# Nanobody variants against S-adenosylmethionine decarboxylase proenzyme

The target, S-adenosylmethionine decarboxylase proenzyme from Bacillales: MMEEYSTFGRHCAVDAWGIDFELINDAEFLKSRMVEAAEKSGAHVLSVQYKQFEPQGATVLVLLSESHLSIHTYPEKGFAALDCYTCGDTVDPEVAINYLLGILKPETAYPKLLKRGEGPIEIIR

The starting nanobody, numbered sequentially along its chain: QWQLVESGGGLVQAGGSLRLSCTASGFPVSTVLMGWYRQTAGNEREWVAFIFLNGWTIYADSVKGRFTISRDNAKNTVYLQMNSLKPEDTAVYYCAATRRTYSYSRVSNREYWGQGTPVTVSS

Folding the sequences together gives this model.
Amino acid sequence: MMEEYSTFGRHCAVDAWGIDFELINDAEFLKSRMVEAAEKSGAHVLSVQYKQFEPQGATVLVLLSESHLSIHTYPEKGFAALDCYTCGDTVDPEVAINYLLGILKPETAYPKLLKRGEGPIEIIR
Amino acid sequence: QWQLVESGGGLVQAGGSLRLSCTASGFPVSTVLMGWYRQTAGNEREWVAFIFLNGWTIYADSVKGRFTISRDNAKNTVYLQMNSLKPEDTAVYYCAATRRTYSYSRVSNREYWGQGTPVTVSS
């Protein structure tokens, strides 16, 4: 009898509103904080792609051994969309996300945590 | 004028508990992001816990499961309940409020701070 290897993963998605314009219109700042967040979570960073858009806005994508961490910003709306997906049960995606929320200090945040890879996608909270 | 006054710090044995209070004046605590930060000697202030306007809370990983932030709107006060304290929790704890202003639909933040309340956790 073969043992099945787990395809389990957790996915944290957050819509965050009321963020300081200057913080989320600075792709270099966001890139650096995203790498910090990943490392604080115990994830291993493989590479980073990021873009400072004109006239404003930024996207940062961090490739992890455990999957990814990303942010997309709309500074003119005070809005950022964040998500972190980690495979397995070793790295908790909420750790990186909460680290970033502590820095961004949004007025409100709307998180969802998903369980994936073990049947239908389940919303844990 | 916005003011924050912290209280409740002190000396406590490892494994013990303390409750910090932060009483605000000049604004309702329910209308802004409220938070606790801490600072150890020679280091920058680090955030510990936030309570958002909608009551949702987040914690730094180092304190999650041991600390609880809460808000009493009637007393205009925010609390930090600190349980299972460790020597590495030794710091000056600051309450903060984030005031937001809007200019041409852009958000700009200004932080208001209390004077801080020291906490020492002995081994």
């Amino acid at each position: 009898m073969m043992e099945e290897y787990s395809t389990f993963g957790r996915h944290c998605a957050v819509d965050a509103w009321g963020i300081d314009f200057e913080l989320i219109n600075d792709a270099e700042f966001l890139k650096s904080r995203m790498v910090e967040a990943a490392e604080k979570s115990g994830a291993h960073v493989l590479s980073v792609q990021y873009k400072q858009f004109e006239p404003q806005g930024a996207t940062v994508l961090v490739l992890l051994s455990e999957s990814h961490l990303s942010i997309h910003t709309y500074p003119e709306k005070g809005f950022a969309a964040l998500d972190c997906y980690t495979c397995g049960d070793t790295v908790d995606p909420e750790v990186a996300i909460n680290y970033l929320l502590g820095i961004l200090k949004p007025e409100t945040a709307y998180p969802k945590l998903l369980k994936r890879g073990e049947g239908p996608i389940e919303i844990i909270r | 004028q916005w003011q924050l006054v912290e209280s409740g710090g002190g000396l406590v044995q490892a494994g013990g508990s303390l409750r910090l209070s932060c009483t605000a004046s000049g604004f309702p605590v329910s209308t802004v992001l409220m938070g606790w930060y801490r600072q150890t000697a020679g280091n920058e202030r680090e955030w510990v816990a936030f309570i958002f306007l909608n009551g949702w809370t987040i914690y730094a990983d180092s304190v999650k499961g041991r600390f609880t932030i809460s808000r009493d709107n009637a007393k205009n006060t925010v609390y930090l309940q600190m349980n299972s304290l460790k020597p590495e929790d030794t710091a000056v704890y600051y309450c903060a409020a984030t005031r937001r202003t809007y200019s041409y639909s852009r958000v700009s933040n200004r932080e208001y701070w209390g004077q801080g309340t020291p906490v020492t956790v002995s081994s």

Every structure and change in binding described here was predicted by computation, not measured.

1. The first mutant combined p.Phe52Asn, p.Trp56Met and p.Ile58Phe in the binder's CDR2 with p.Arg100Tyr in CDR3, and it ranked far worse than the start. The original CDR2 side chains had covered target Asn98, Leu101, Pro106, Ala109 and Pro111, while Arg100 lay against target Gly18 and Glu107. The mutant could not be placed reliably, and no single mutation could be blamed.

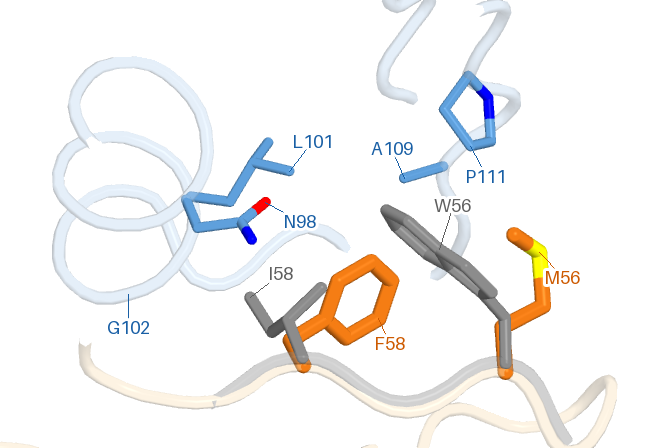
Mutations p.Ile58Phe and p.Trp56Met overlaid on the starting pose near target Leu101 and Pro111, with old side chains gray, new ones orange and target residues blue. In every panel, a dashed line is a polar contact in that particular model; only those that persist from model to model count as bonds in the text.

2. On its own, p.Trp56Ile in CDR2 was expected to reduce affinity sharply. The tryptophan had rested on target Leu101, Ala109 and Pro111. A short, branched isoleucine may have fitted that surface poorly, though there was no dependable model of the complex to check.

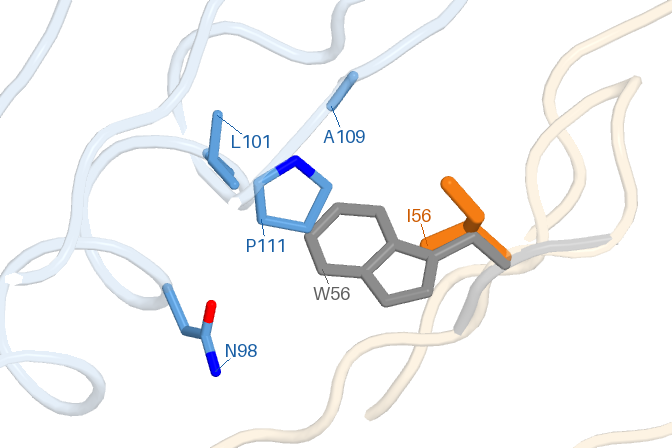
Mutation p.Trp56Ile overlaid on the starting pose, beside target Leu101, Ala109 and Pro111.

3. The CDR3 mutations p.Arg100Asn, p.Tyr102Arg, p.Arg106Met and p.Glu111Tyr together ranked worse than the start. Tyr111 still touched target Lys105 but could not form the glutamate's salt bridge, and Asn100 kept target Glu107 while losing Gly18. Met106 stayed on target Phe21, and Arg102 only grazed Lys77. The lost charge pair may have outweighed new CDR2 hydrogen bonds, but its effect was not isolated.

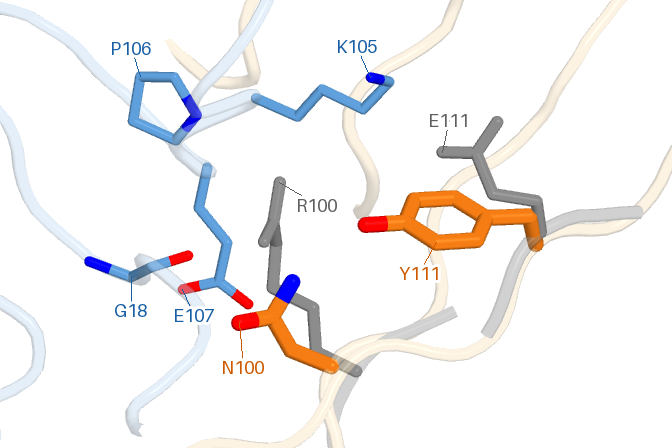
Mutations p.Arg100Asn and p.Glu111Tyr with target Gly18, Lys105 and Glu107.

4. In CDR1, p.Leu33Tyr was expected to hurt badly. The leucine had leaned on target Lys105, which binder Tyr37, Phe50 and Glu111 also surrounded. No trustworthy binding arrangement emerged with tyrosine, perhaps because this crowded spot had no room for another ring.

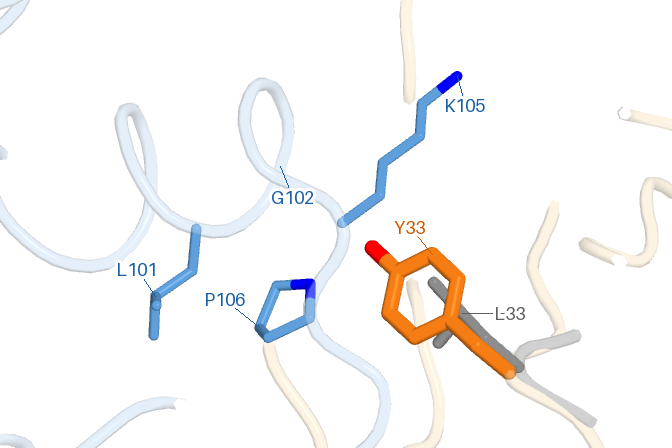
Mutation p.Leu33Tyr near target Gly102, Lys105 and Pro106.

5. With p.Asn109Ser in CDR3, the design ranked far better and became the incumbent. Asparagine had sat against target Asp20 and hydrogen-bonded to it through the binder's backbone. Serine kept that bond and added one from its hydroxyl, a good partner for a carboxylate and a likely source of the gain. In CDR2, Leu53 and Asn54 also gained hydrogen bonds to the target backbone at Glu107 and Ala109, respectively.

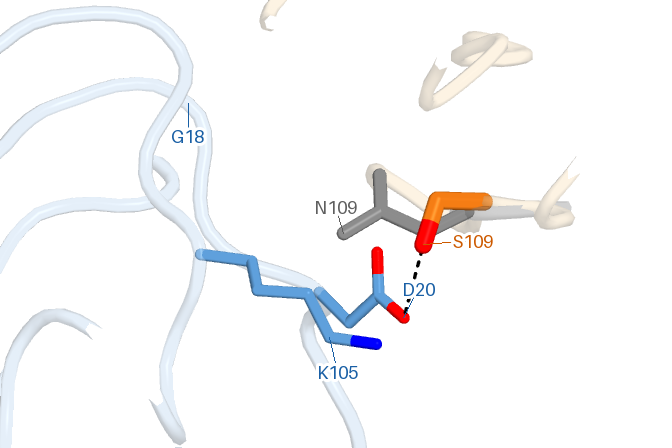
Mutation p.Asn109Ser with target Gly18, Asp20 and Lys105.

6. The CDR1 mutation p.Leu33Asp ranked worse than the new incumbent. An acid beside target Lys105 might look attractive, but the aspartate only skimmed that residue and its neighbours and formed no salt bridge. Taken with the tyrosine result, this suggested that a medium-sized hydrocarbon suited the lysine's nonpolar stem.

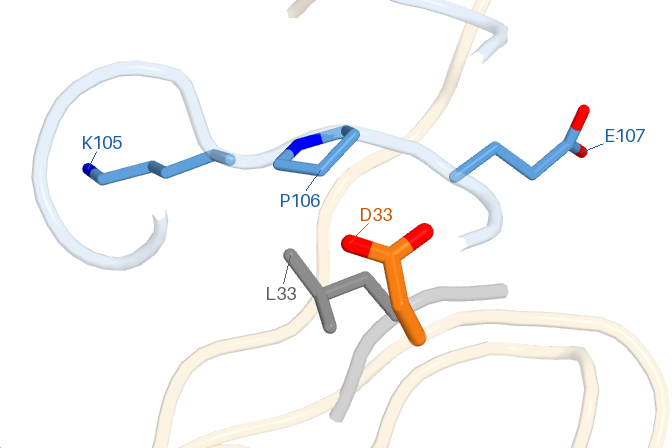
Mutation p.Leu33Asp beside target Lys105, Pro106 and Glu107.

7. Shortening a CDR3 acid with p.Glu111Asp left the ranking essentially unchanged. Both side chains formed a salt bridge with target Lys105, so charge seemed to matter more than reach. The incumbent kept Glu111.

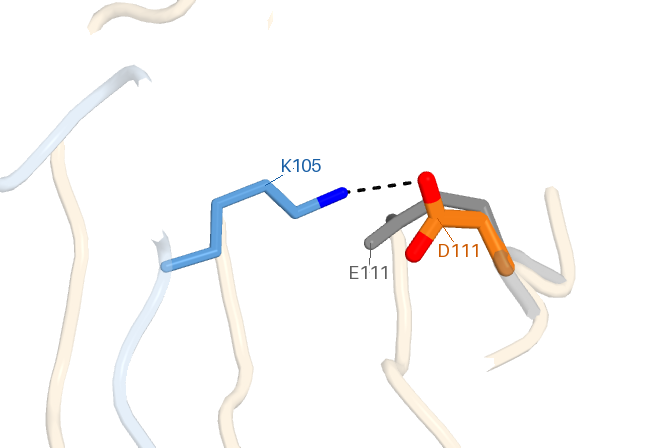
Mutation p.Glu111Asp with target Lys105.

8. In CDR2, p.Phe52Lys was expected to reduce affinity greatly. The ring had lain across target Pro106 and Thr108, whereas lysine hydrogen-bonded to the Pro106 backbone and touched Glu107. Binder Arg100 lost its own bond to that backbone, and Ile58 lost contact with target Asn98. A flexible, charged chain was apparently a poor substitute for aromatic packing.

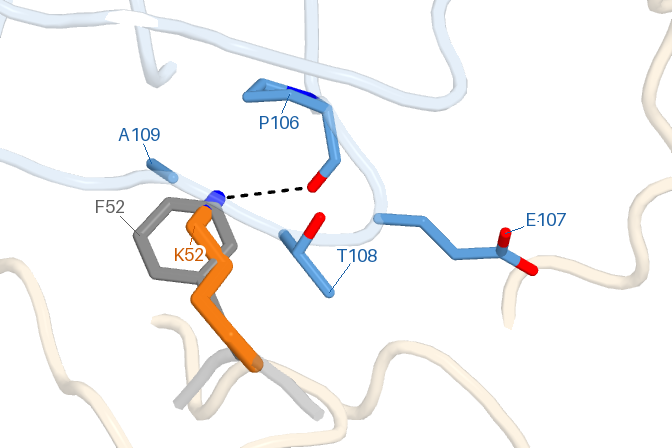
Mutation p.Phe52Lys along target Pro106, Glu107, Thr108 and Ala109.

9. The CDR3 mutant p.Arg106Tyr ranked about level with the incumbent and was not kept. Tyrosine preserved the arginine's contact with target Phe21 and added packing and a hydrogen bond with Glu22. These extra contacts brought no evident advantage.

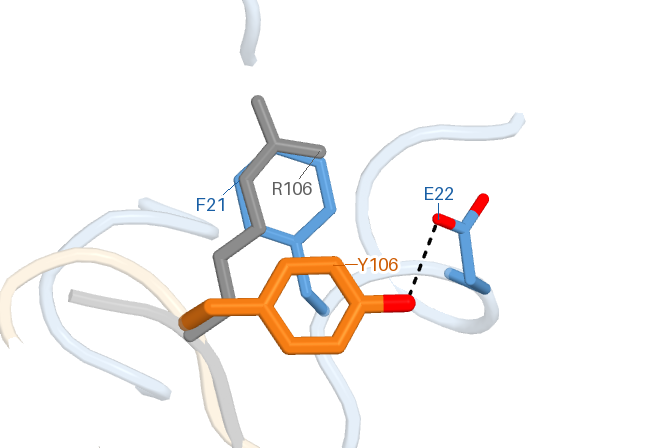
Mutation p.Arg106Tyr beside target Phe21 and Glu22.

10. Exchanging one positive CDR3 residue for another, p.Arg100Lys was expected to enhance affinity and was carried forward. Arginine had hydrogen-bonded to the target backbone at Gly18, Lys105 and Pro106. Lysine gave up the Pro106 bond but formed a salt bridge with target Asp20, which plausibly explained the improvement. Binder Ser109 lost its backbone bond to Asp20 while retaining the hydroxyl bond, and Tyr37, Phe52 and Asn54 picked up target contacts.

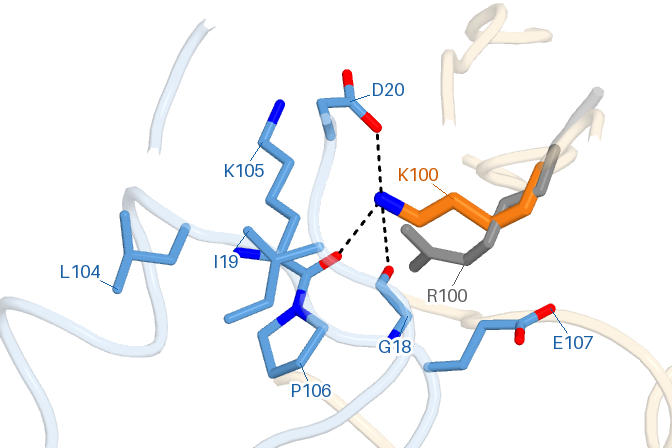
Mutation p.Arg100Lys among target Gly18, Asp20, Lys105, Pro106 and Glu107.

11. Also in CDR3, p.Ser109Leu ranked much worse. Leucine pressed against target Asp20 and bonded to it through the binder's backbone, but had no hydroxyl to offer, and the salt bridge from binder Lys100 disappeared. Both leucine and the original asparagine lacked serine's side-chain bond, suggesting that a small hydrogen-bond donor fitted best beside this acid.

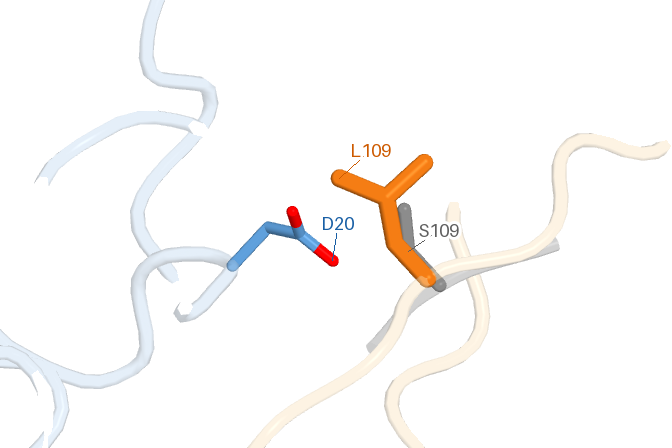
Mutation p.Ser109Leu with target Asp20.

12. Removing a CDR3 side chain with p.Ser105Gly was expected neither to help nor to hurt, and the incumbent stood. Serine and glycine alike only brushed target Pro75 and Glu76, so there was probably little to lose.

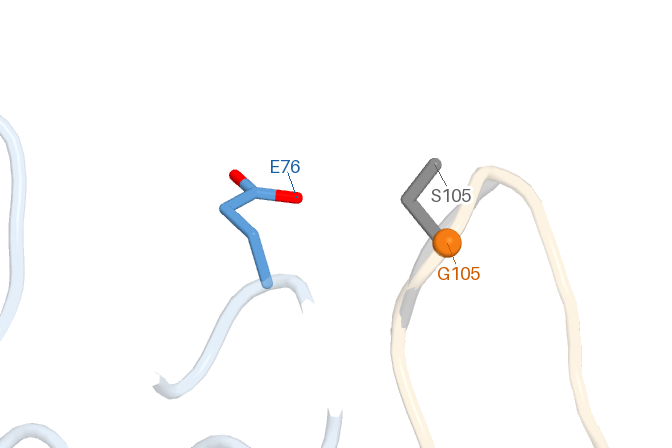
Mutation p.Ser105Gly near target Glu76.

13. The CDR2 mutation p.Ile58Phe, this time alone, ranked far worse. Isoleucine had nestled against Asn98 and Leu101 on a target helix. The ring kept Leu101 but left Asn98 and extended to Ala109 and Pro111 on a target strand. Reaching more hydrophobic surface seemingly did not make up for a poorer fit.

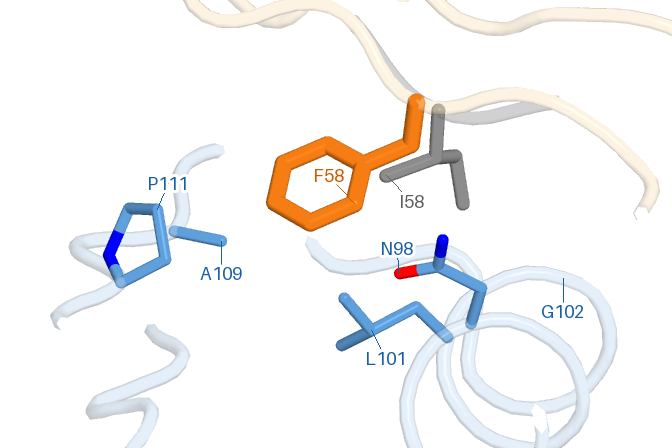
Mutation p.Ile58Phe with target Asn98, Leu101, Ala109 and Pro111.

14. Deleting a CDR3 hydroxyl through p.Tyr102Phe made no real difference to predicted affinity. Tyrosine had lain against target Glu107 and hydrogen-bonded to it, while phenylalanine scarcely reached it. That bond therefore appeared dispensable, although Tyr102 stayed in the incumbent.

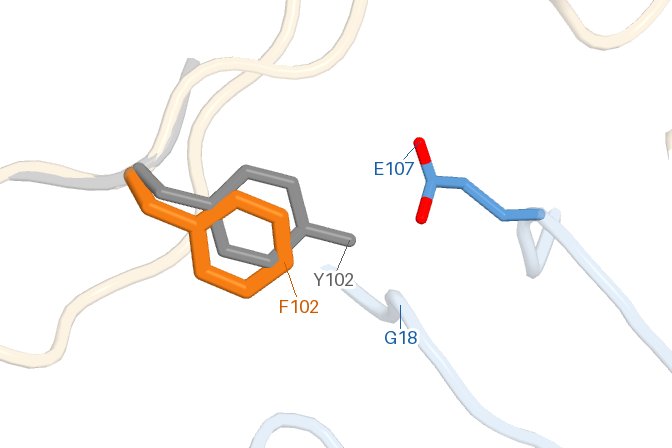
Mutation p.Tyr102Phe near target Gly18 and Glu107.

15. A mutant joining p.Leu53Val and p.Trp56Gln in CDR2 with p.Tyr104Gly and p.Ser105Gly in CDR3 ranked better and became the incumbent. Val53 preserved the main-chain hydrogen bond with target Glu107 and added contact with Thr108. Gln56 rested on target Pro111, as tryptophan had in the previous incumbent. Binder position 104 had no lasting contact before or after, and position 105 remained at the fringe. No mutation could take the credit individually, and p.Ser105Gly alone had been neutral.

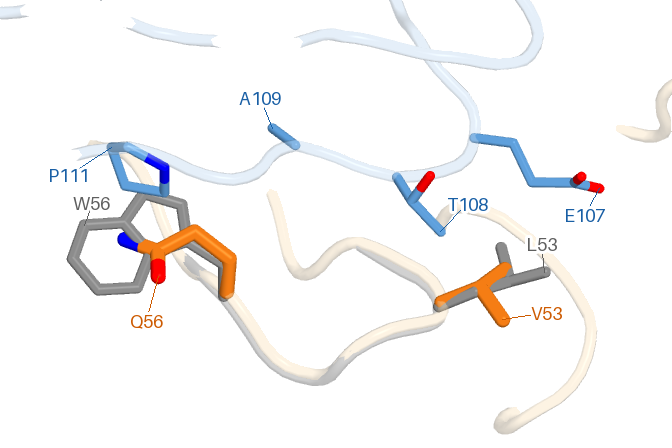
Mutations p.Leu53Val and p.Trp56Gln along target Glu107, Thr108, Ala109 and Pro111.

16. Repeated with glutamine now at binder position 56, p.Ile58Phe was expected to hurt, though less severely than before. The ring retained the isoleucine's contacts with target Asn98 and Leu101 while adding Ala109 and Pro111. The contacts alone did not explain the decline, but the ring's bulk may have strained the fit.

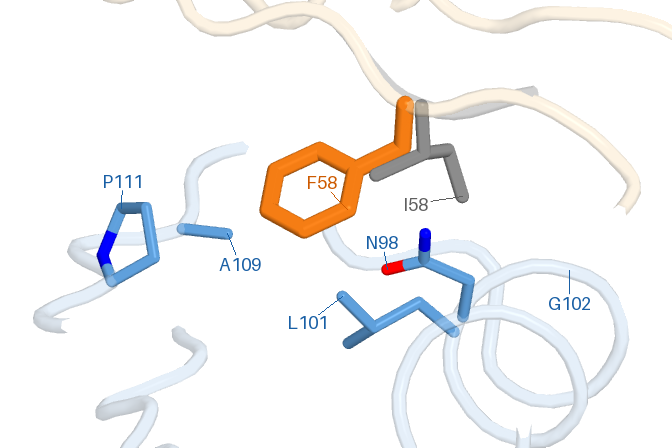
Mutation p.Ile58Phe among target Asn98, Leu101, Gly102, Ala109 and Pro111.

17. In CDR3, p.Gly105Gln ranked on a par with the incumbent and was not adopted. Where glycine had hovered at the edge of target Pro75 and Glu76, glutamine reached Lys77, and binder Ser109 regained its backbone bond to target Asp20. Binder position 105 again seemed tolerant of change.

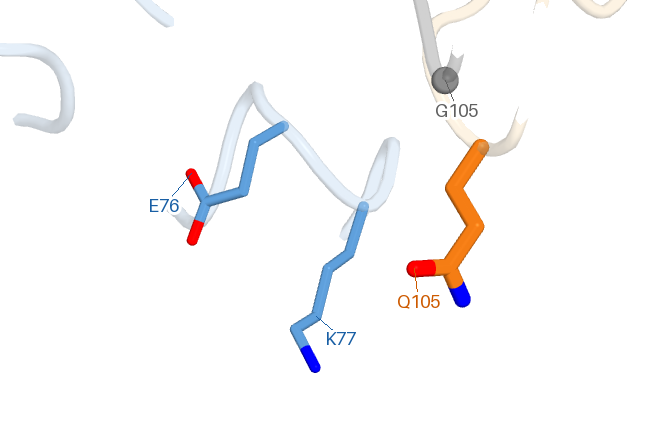
Mutation p.Gly105Gln beside target Glu76 and Lys77.

18. Trimming a CDR2 side chain with p.Ile58Val was expected to leave affinity much the same. Valine met target Asn98 and Leu101 just as isoleucine had, consistent with a site that preferred compact, branched side chains. Ile58 was retained.

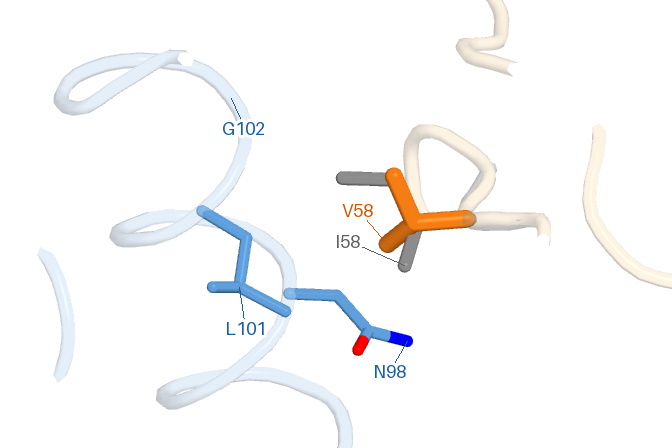
Mutation p.Ile58Val with target Asn98, Leu101 and Gly102.

The best design overall was mutant 15, which carried p.Leu53Val, p.Trp56Gln, p.Arg100Lys, p.Tyr104Gly, p.Ser105Gly and p.Asn109Ser. It ranked far better than the start, and its interface was modelled with confidence.

Its sequence: QWQLVESGGGLVQAGGSLRLSCTASGFPVSTVLMGWYRQTAGNEREWVAFIFVNGQTIYADSVKGRFTISRDNAKNTVYLQMNSLKPEDTAVYYCAATRKTYSGGRVSSREYWGQGTPVTVSS

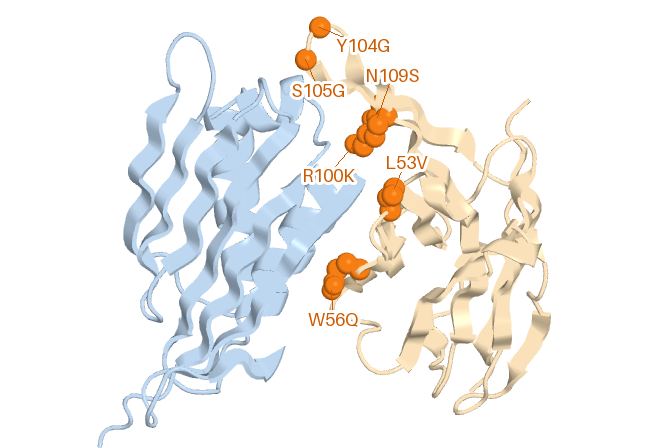
The whole final complex, with the target pale blue, the binder pale orange and the side chains that differ from the start as orange spheres.

For this target, the predictions favored precise polar partners around Asp20: serine at binder position 109, which gave the largest improvement, and lysine at 100. Around target Lys105, they favored leucine at binder position 33 and accepted either acid at 111. Along the target's helix and strand, they favored phenylalanine at binder position 52 and isoleucine or valine at 58. Framework residues Tyr37, Trp47 and Phe50 also lined the modelled interface but were never varied, while binder Val53 and Val107 paired with the target backbone at Glu107 and Phe21.

Binder positions 102, 105 and 106 tolerated the single mutations tried, and position 56 accepted glutamine as part of a combination. The choices the predictions disfavored were tyrosine or aspartate at 33, lysine at 52, isoleucine at 56, phenylalanine at 58 and leucine at 109. Overall, they favored side chains matched to their site in size and chemistry over those that simply touched more of the target.